The target was the phosphate ABC transporter ATP-binding protein, with the sequence: MNKNCFVIKNMNLYYGDFHTLKNINLEIRKSEVTAFIGPSGCGKSTFIKSLNRMNDLVENCKITGKILFENNNIYKEKNLNLLRKKIGMVFQKPNPFPMSIYDNIAFGVKSHGVKNKSKIDSIVEQALKDTSLWDDLKDRLNQSALSLSGGQQQRLCIARSIAIKPEVILMDEPTSALDPIATKKIESLINKLKKDYTIIIVTHNMQQALRISDKTAFFLMGEVIEYNDTKTIFNEAKNKKTQDYINGKFG

The starting design was a minibinder of 88 residues: MTKEEIMDMVLDELKMLNDENNFIIEQPSWSEEIKKKFKDELEFLQDRLKLLEKVRDDDDEDFRKLYNFAKKLIKKQKELIKKIEEAQ

Predicted structure:
């Protein structure tokens, strides 16, 4: 059984002439929460967005090396929609569709081959239960998703992602724009979801990484400086630069 | 192409555009290429609305919802283009 969700081999990424990600080698395990930390501009968000090929949208972005998912190089995948069904993404800013709460979840389910109305309803209900939205929203499913609070919108975006049963959920600073109560609800949700999903999260909040992640990778200036069990990174970091970052000496 | 094939194709395209625009908005700066991309996407969305008109079926709830989704994305795209032009 392959323990790894992703295997990254000698990955480099350039924006024009600028060498943004430098010789990345990393193995990310299944069924864990892996956190990427580091100062602003270190490359962590660029790296996570490469994992479902969002960087295809960037003119002059060149990637060398390999990003293997299920033993296949994701940059040789011909069906991007199928790849993104398996590798979901939650963005920093909630991006609900301008549709009802129900339709935000149901449309993805329909577009990926589920046509039975009763089955679609069941999937929507379960996704809302899994994100702790059902009890609050069950009588409002036909209302616009845009009427929800930012925290509810973010949990709805997570519900939309899990409804199509991805293998991986990528989260790029999912709580940075949220108040502390909404942040706590998202962290509880992540702990619940890791039982069934592989989660990769970028965060500037070191205490959040400590609270929710199993592994932590420290990014600095386009390199992965250290990658280990989260408790080891925060308590017994081996690299001086990691120690300095954890202790607040830069960043 | 059948009505259902057109609807599935357009739905996939609109979903991808929604996610891609969210990515583009988060970029630290917007080049002339990105500005042109938003305008090209508006033309694309308008073309897709015309395509849906050819298979219009107002008795089909899923058709109505998809058509409205396309219209709302067109409105959103116009607002994004205006915002970008005002920031320059």
């Amino acid at each position: 059984m392959n323990k790894n969700c992703f295997v990254i081999k000698n990955m480099n990424l350039y924006y024009g002439d600028f060498h943004t990600l430098k010789n990345i080698n990393l193995e990310i395990r299944k069924s864990e929460v892996t956190a990427f930390i580091g100062p602003s501009g270190c490359g962590k968000s660029t790296f996570i967005k490469s994992l479902n090929r969002m960087n295809d949208l960037v003119e002059n972005c060149k990637i060398t090396g390999k990003i293997l998912f299920e033993n296949n190089n994701i940059y040789k995948e011909k069906n991007l929609n199928l790849l993104r069904k398996k590798i979901g993404m939650v963005f920093q800013k909630p991006n609900p569709f301008p549709m009802s709460i129900y339709d935000n979840i149901a449309f993805g389910v329909k577009s990926h081959g589920v046509k039975n109305k009763s089955k679609i309803d069941s999937i929507v209900e379960q996704a809302l239960k899994d994100t702790s939205l059902w009890d609050d929203l069950k009588d409002r499913l036909n209302q616009s998703a845009l009427s929800l609070s930012g925290g509810q919108q973010q949990r709805l975006c997570i519900a939309r992602s899990i409804a199509i049963k991805p293998e991986v959920i990528l989260m790029d600073e999912p709580t940075s724009a949220l108040d502390p109560i909404a942040t706590k609800k998202i962290e509880s949700l992540i702990n619940k979801l890791k039982k069934d999903y592989t989660i990769i999260i970028v965060t500037h909040n070191m205490q959040q990484a400590l609270r929710i992640s199993d592994k932590t990778a420290f990014f600095l200036m386009g390199e992965v400086i250290e990658y280990n069990d989260t408790k080891t990174i925060f308590n017994e970091a081996k690299n001086k630069k990691t120690q300095d970052y954890i202790n607040g000496k830069f960043g | 192409m059948t009505k259902e094939e057109i609807m599935d194709m357009v739905l996939d395209e609109l979903k991808m555009l929604n996610d891609e625009n969210n990515f583009i908005i988060e970029q630290p700066s917007w080049s002339e290429e990105i500005k042109k991309k938003f305008k090209d996407e508006l033309e694309f969305l308008q073309d897709r609305l015309k395509l849906l008109e050819k298979v219009r079926d107002d008795d089909d709830e899923d058709f109505r919802k998809l058509y409205n989704f396309a219209k709302k994305l067109i409105k959103k795209q116009k607002e994004l283009i205006k915002k970008i032009e005002e920031a320059q």

The site combined two hydrophobic patches with a border of charged residues. On helix 1 of the binder, Phe23 lay against target Met54, Leu57 and Val58, while Phe69 on helix 3 covered the target loop bearing Phe97, Pro98 and Met99. Polar side chains of helix 1 met target Phe91 and Asn95, and the binder formed salt bridges with target Lys49, Arg84, Asp103, Lys110 and Lys115. All structures and binding effects were computed rather than measured. Each mutant was built on, and compared with, the best design so far, termed the template.

The first mutant, p.Asn22Gln, was predicted to bind much more strongly and became the template. Binder Asn22 had rested against target Phe91 and Asn95, and glutamine, longer by one methylene, kept both partners. Elsewhere, binder Asp12 gained a salt bridge with target Lys85, and binder Glu26 came against target Phe91. The longer amide may have let helix 1 settle more favorably, although its own contacts did not explain so large an effect.

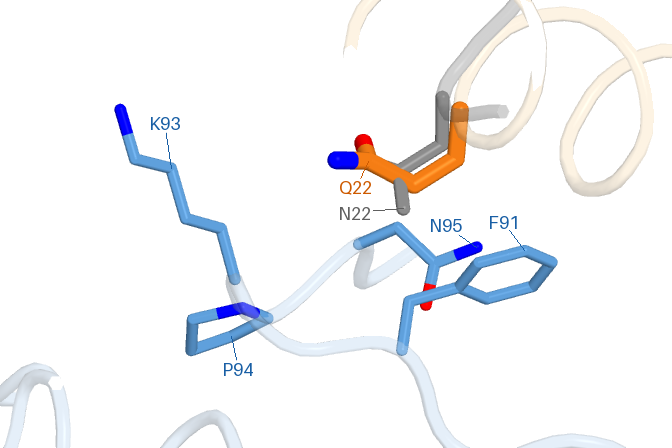
The p.Asn22Gln change beside target Phe91 and Asn95, with the old side chain in gray, the new one in orange and target residues in blue. The close-ups each come from a single predicted structure, whose polar contacts are dashed; the discussion ignores those that don't recur across predictions.

With p.Met16Gln + p.Phe23Val + p.Glu26His, predicted affinity decreased sharply. Binder Gln16 gave up the methionine's contact with target Asn81 and only grazed Arg84. The smaller Val23 still met target Lys49, Met54 and Leu57 but no longer reached Val58. His26 lost both the glutamate's packing against target Phe91 and its hydrogen bond to the Lys93 backbone. Other contacts also disappeared, including the new salt bridge to target Lys85. The loss could not be assigned to any one of these helix 1 changes.

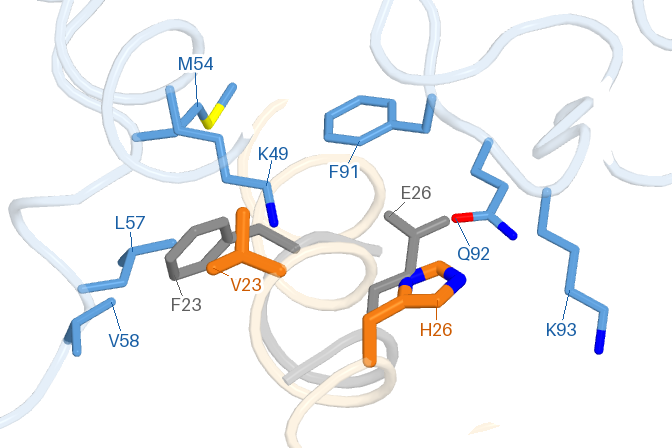
The p.Phe23Val and p.Glu26His changes with target Met54, Leu57, Val58, Phe91 and Lys93.

The single change p.Glu20Gln was predicted to weaken binding greatly. In the template, Glu20 on helix 1 lay against target Leu57 and formed a salt bridge with target Arg84. Glutamine, similar in shape but uncharged, preserved the packing and lost the bridge, which suggested that the negative charge was what mattered here.

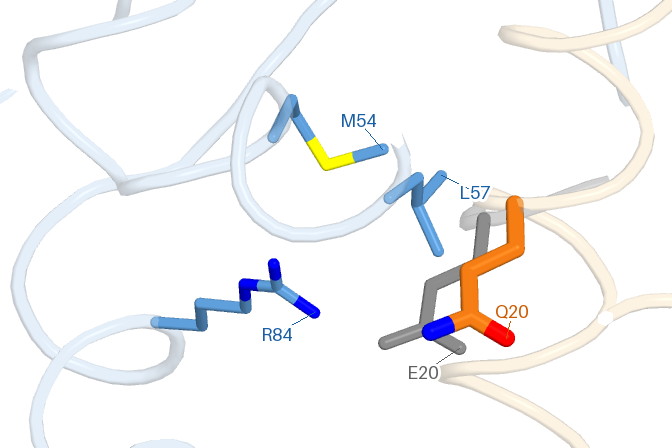
The p.Glu20Gln change with target Met54, Leu57 and Arg84.

At the same position, p.Glu20Trp gave far weaker predicted binding. Tryptophan also touched target Leu57 without pairing with Arg84. In addition, binder Met16 shifted from target Asn81 to Arg84, binder Asp8 lost its salt bridge to target Lys115, and binder Leu11 left target Ser111. A large aromatic surface apparently could not substitute for the carboxylate.

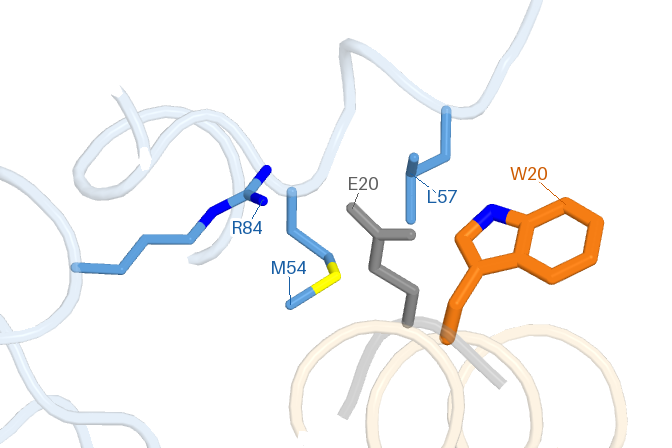
The p.Glu20Trp change with target Met54, Leu57 and Arg84.

For p.Met16Tyr, predicted affinity decreased. The binder's methionine had packed against target Asn81, whereas the tyrosine lay against target Arg84 instead. A rigid ring may have suited this helical surface less well than a flexible chain, but the exchange of partners offered no firm explanation.

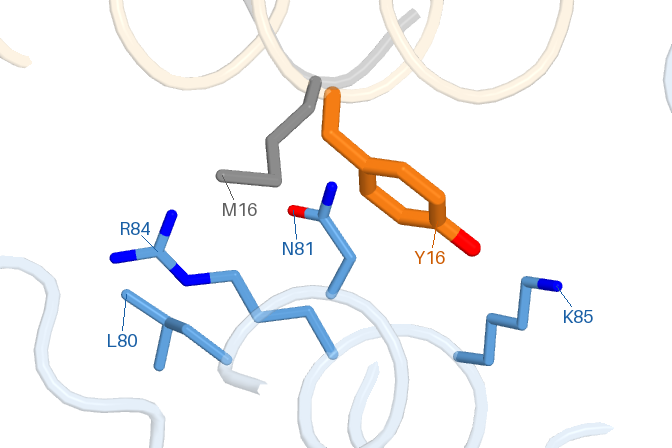
The p.Met16Tyr change beside target Asn81, Arg84 and Lys85.

The p.Asp19Lys mutant showed a large fall in predicted affinity. Asp19, on helix 1 of the template, had packed against target Phe91 and hydrogen bonded to target Asn95. The mutant could not be placed reliably on the target, so its contacts were unknown. A longer, positive side chain that cannot accept a hydrogen bond was probably a poor replacement, particularly with target Arg160 nearby.

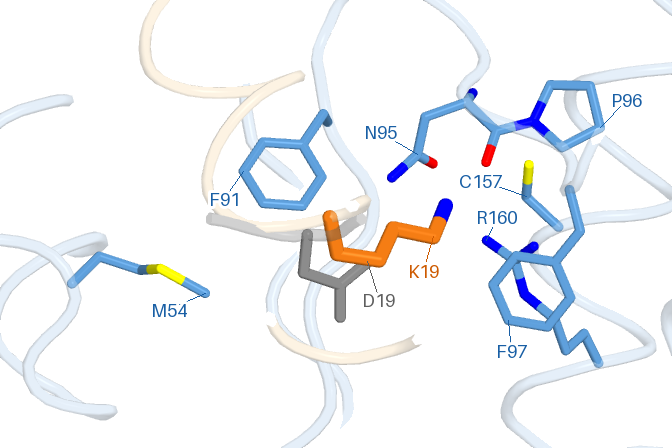
The p.Asp19Lys change, overlaid on the template's pose, with target Phe91, Asn95 and Arg160.

On helix 3, p.Lys65His was predicted to weaken binding. Binder Lys65 had lain along target Asp103 and formed a salt bridge with it. Histidine made a hydrogen bond to that aspartate and touched target Phe107, while binder Leu66 lost its own contact with the same ring. Because histidine is mostly uncharged at neutral pH, the likely cost was the exchange of an ion pair for a neutral hydrogen bond donor.

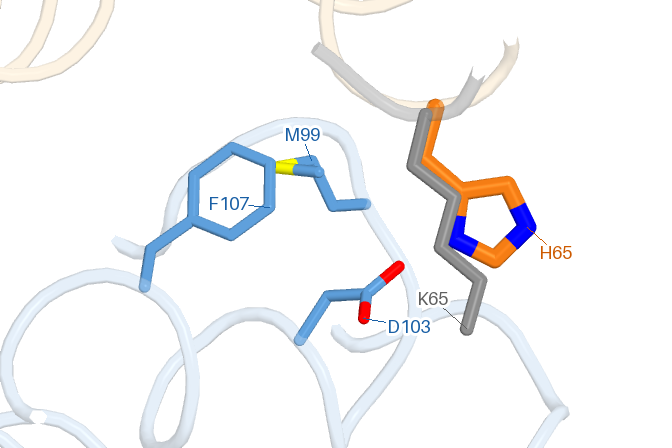
The p.Lys65His change with target Met99, Asp103 and Phe107.

Predicted binding of p.Lys37Phe + p.Asp62Ile + p.Phe69Lys was much weaker than that of the template. Beforehand, binder Lys37 on helix 2 had only brushed target Leu57, binder Asp62 had paired with target Lys110, and binder Phe69 had nestled among target Phe97, Pro98, Met99 and Phe107. No dependable arrangement of the mutant complex emerged. Removing a salt bridge and putting a charge into a hydrophobic patch were both plausible causes, but this mutant did not separate the three changes.

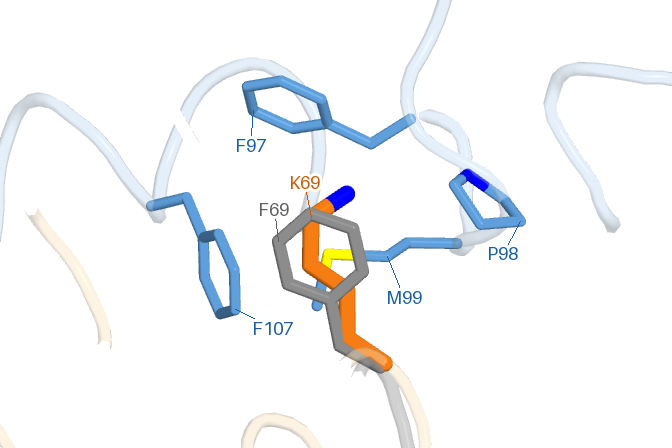
The p.Phe69Lys change, overlaid on the template's pose, with target Phe97, Pro98, Met99 and Phe107.

Together, p.Lys15Leu + p.Met16Val + p.Gln22Tyr lowered predicted affinity. Locally, each side chain seemed well accommodated. Binder Leu15 kept target Phe97 and added Phe107, binder Val16 retained target Asn81, and binder Tyr22 kept target Phe91 and Asn95 while adding packing and a backbone hydrogen bond at Lys93. However, binder Asn18 and Asp19 both lost their hydrogen bonds to target Asn95, and Asp19 also left target Phe91. The new contacts may therefore have come at the expense of a more valuable polar network, though the change responsible was not isolated.

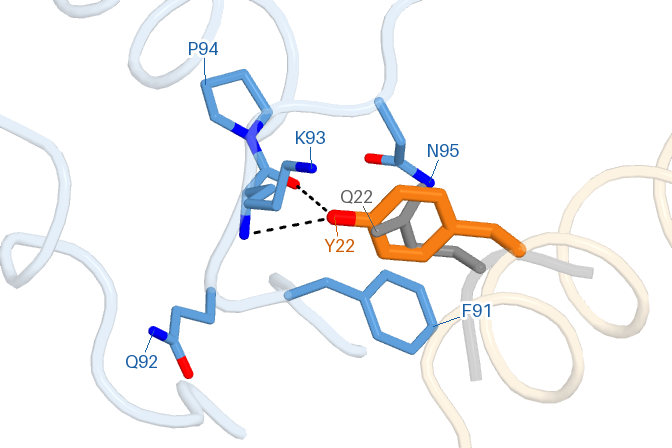
The p.Gln22Tyr change with target Phe91, Lys93 and Asn95.

With p.Lys76Met, predicted affinity increased, and the change was carried forward. Lys76 on binder helix 3 had made no lasting contact with the target, whereas methionine packed against target Pro98. Its flexible, nonpolar chain suited the proline ring and probably extended the hydrophobic contact around binder Phe69.

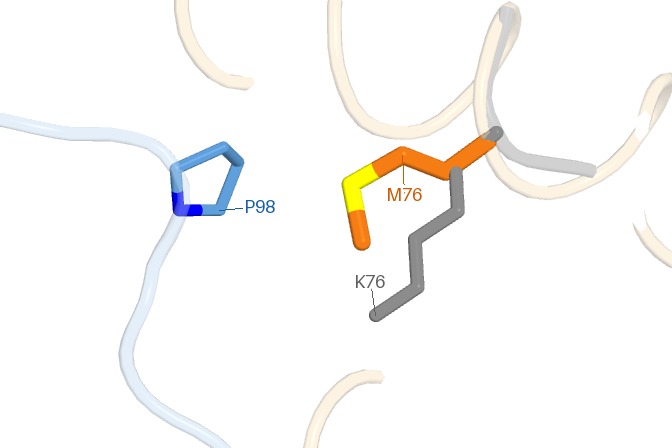
The p.Lys76Met change beside target Pro98.

The p.Phe69Asp change was predicted to weaken binding severely. The binder's aromatic ring had contacted target Phe97, Pro98, Met99 and Phe107, and with aspartate in its place the binding geometry became uncertain. A short carboxylate would cover little of this patch and would be costly to remove from water. The result supported a need for hydrophobic bulk here, consistent with the earlier mutant that carried Lys69.

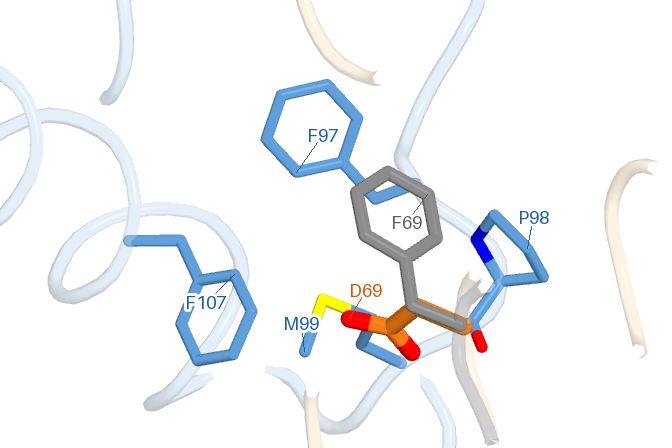
The p.Phe69Asp change, overlaid on the template's pose, with target Phe97, Pro98, Met99 and Phe107.

On helix 1, p.Lys15Tyr left predicted binding essentially unchanged, and the template was retained. The lysine had packed against target Phe97, Gly108 and Ser111, while tyrosine met target Phe97, Phe107, Gly108 and Arg160. Binder Lys37 gained a hydrogen bond to the backbone of target Leu57, but binder Lys65 lost contact with target Phe107. These gains and losses may have balanced, so that the ring was tolerated without benefit.

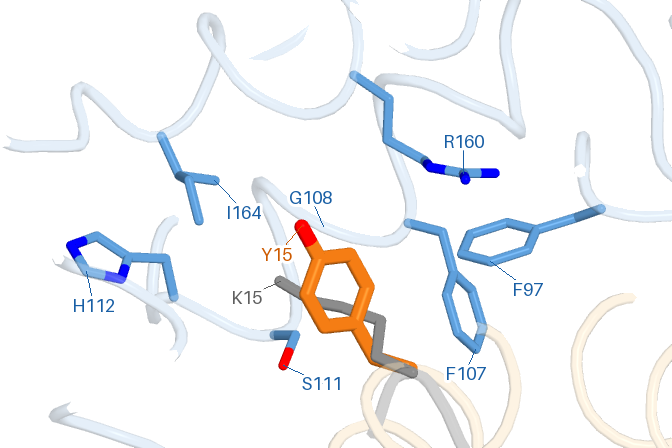
The p.Lys15Tyr change with target Phe97, Phe107, Gly108, Ser111 and Arg160.

The p.Ile24Leu mutant had stronger predicted binding and replaced the template. Isoleucine at this helix 1 position had scarcely reached target Leu57, whereas leucine packed against it. As the two residues are isomers, the gain probably came from shape, with the branch moved farther from the backbone and toward the target's leucine.

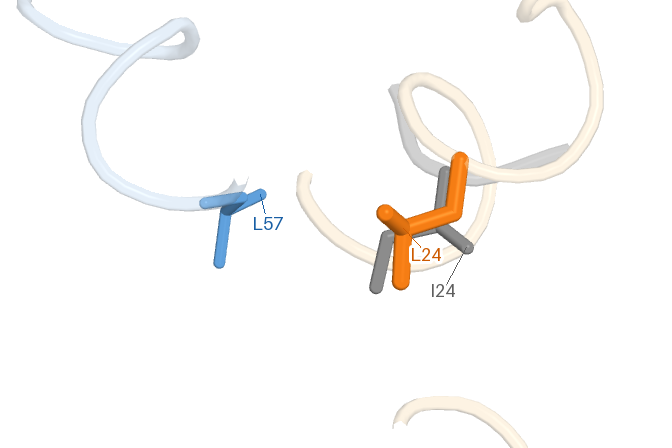
The p.Ile24Leu change beside target Leu57.

Predicted affinity was about the same after p.Lys72Glu, and this mutant was not adopted. Both side chains on helix 3 lay against target Pro98, although binder Lys37 lost a contact with target Leu57. Tolerance of a charge reversal suggested that position 72 contributed mainly through the methylene groups common to lysine and glutamate.

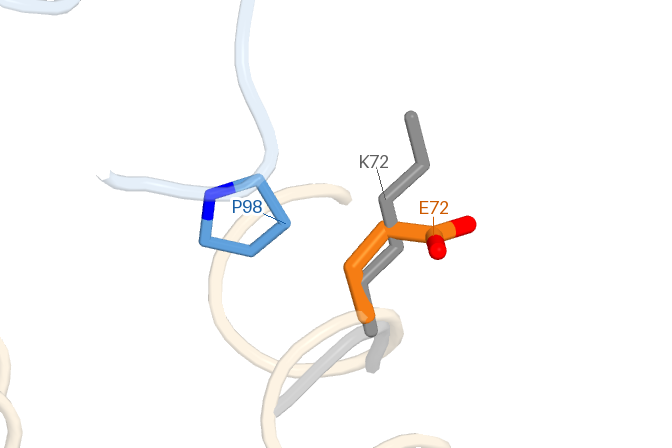
The p.Lys72Glu change beside target Pro98.

The combination p.Lys15Ile + p.Gln22Thr + p.Lys72Glu was predicted to strengthen binding, and all three changes were kept. Binder Ile15 remained against target Phe97 but gave up the lysine's contact with Gly108 and hydrogen bond to Ser111. Binder Thr22 preserved the packing against target Phe91 and Asn95 and added a hydrogen bond to the latter, while binder Glu72 stayed on target Pro98. Elsewhere, binder Leu11 reached target Lys110, and binder Glu26 traded packing against target Gln92 for a salt bridge with Lys49. Since p.Lys72Glu alone had been neutral, the gain more likely involved positions 15 or 22, perhaps through the added hydrogen bond, but neither change was tested separately.

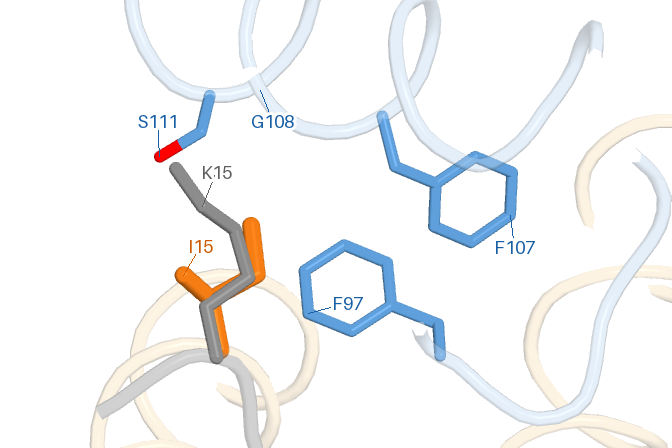
The p.Lys15Ile change with target Phe97, Phe107, Gly108 and Ser111.

This last mutant was the best design overall, with a confidently modelled interface and far stronger predicted binding than the starting design. It differed from the start by p.Lys15Ile + p.Asn22Thr + p.Ile24Leu + p.Lys72Glu + p.Lys76Met, giving the sequence: MTKEEIMDMVLDELIMLNDENTFLIEQPSWSEEIKKKFKDELEFLQDRLKLLEKVRDDDDEDFRKLYNFAKELIKMQKELIKKIEEAQ

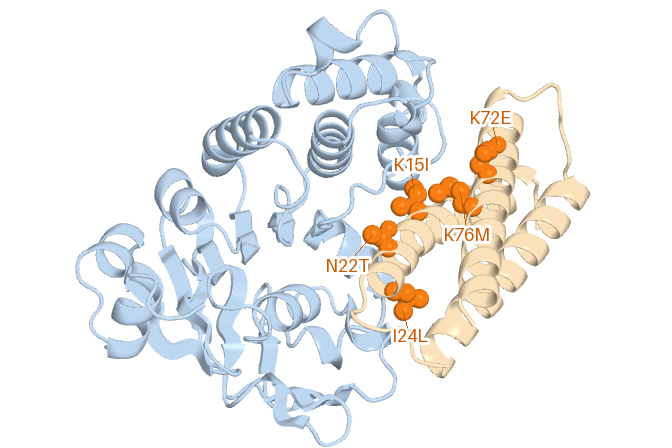
The whole final complex, with the target in pale blue, the binder in pale orange and the side chains that differ from the start as orange spheres.

Taken together, the predictions favored a binder that covered both hydrophobic patches with nonpolar side chains. On helix 3, this meant Phe69 against target Phe97, Pro98, Met99 and Phe107, supported by Met76 on the proline. On helix 1, it meant Leu24 against target Leu57 and probably a large residue such as Phe23, which was changed only in combination. Between the patches, the models favored binder Asn18 and Asp19 hydrogen bonded to target Asn95, with glutamine at position 22 or, in the final combination, threonine. They also favored an acid at binder position 20 facing target Arg84, lysine at 65 facing target Asp103, and methionine over tyrosine at 16, while positions 15 and 72 were more permissive. The changes to avoid, by these predictions, were those that put a charge at binder position 69, reversed the charge at 19, removed the salt bridges at 20 or 65, or added contacts at the cost of the hydrogen bonds to target Asn95.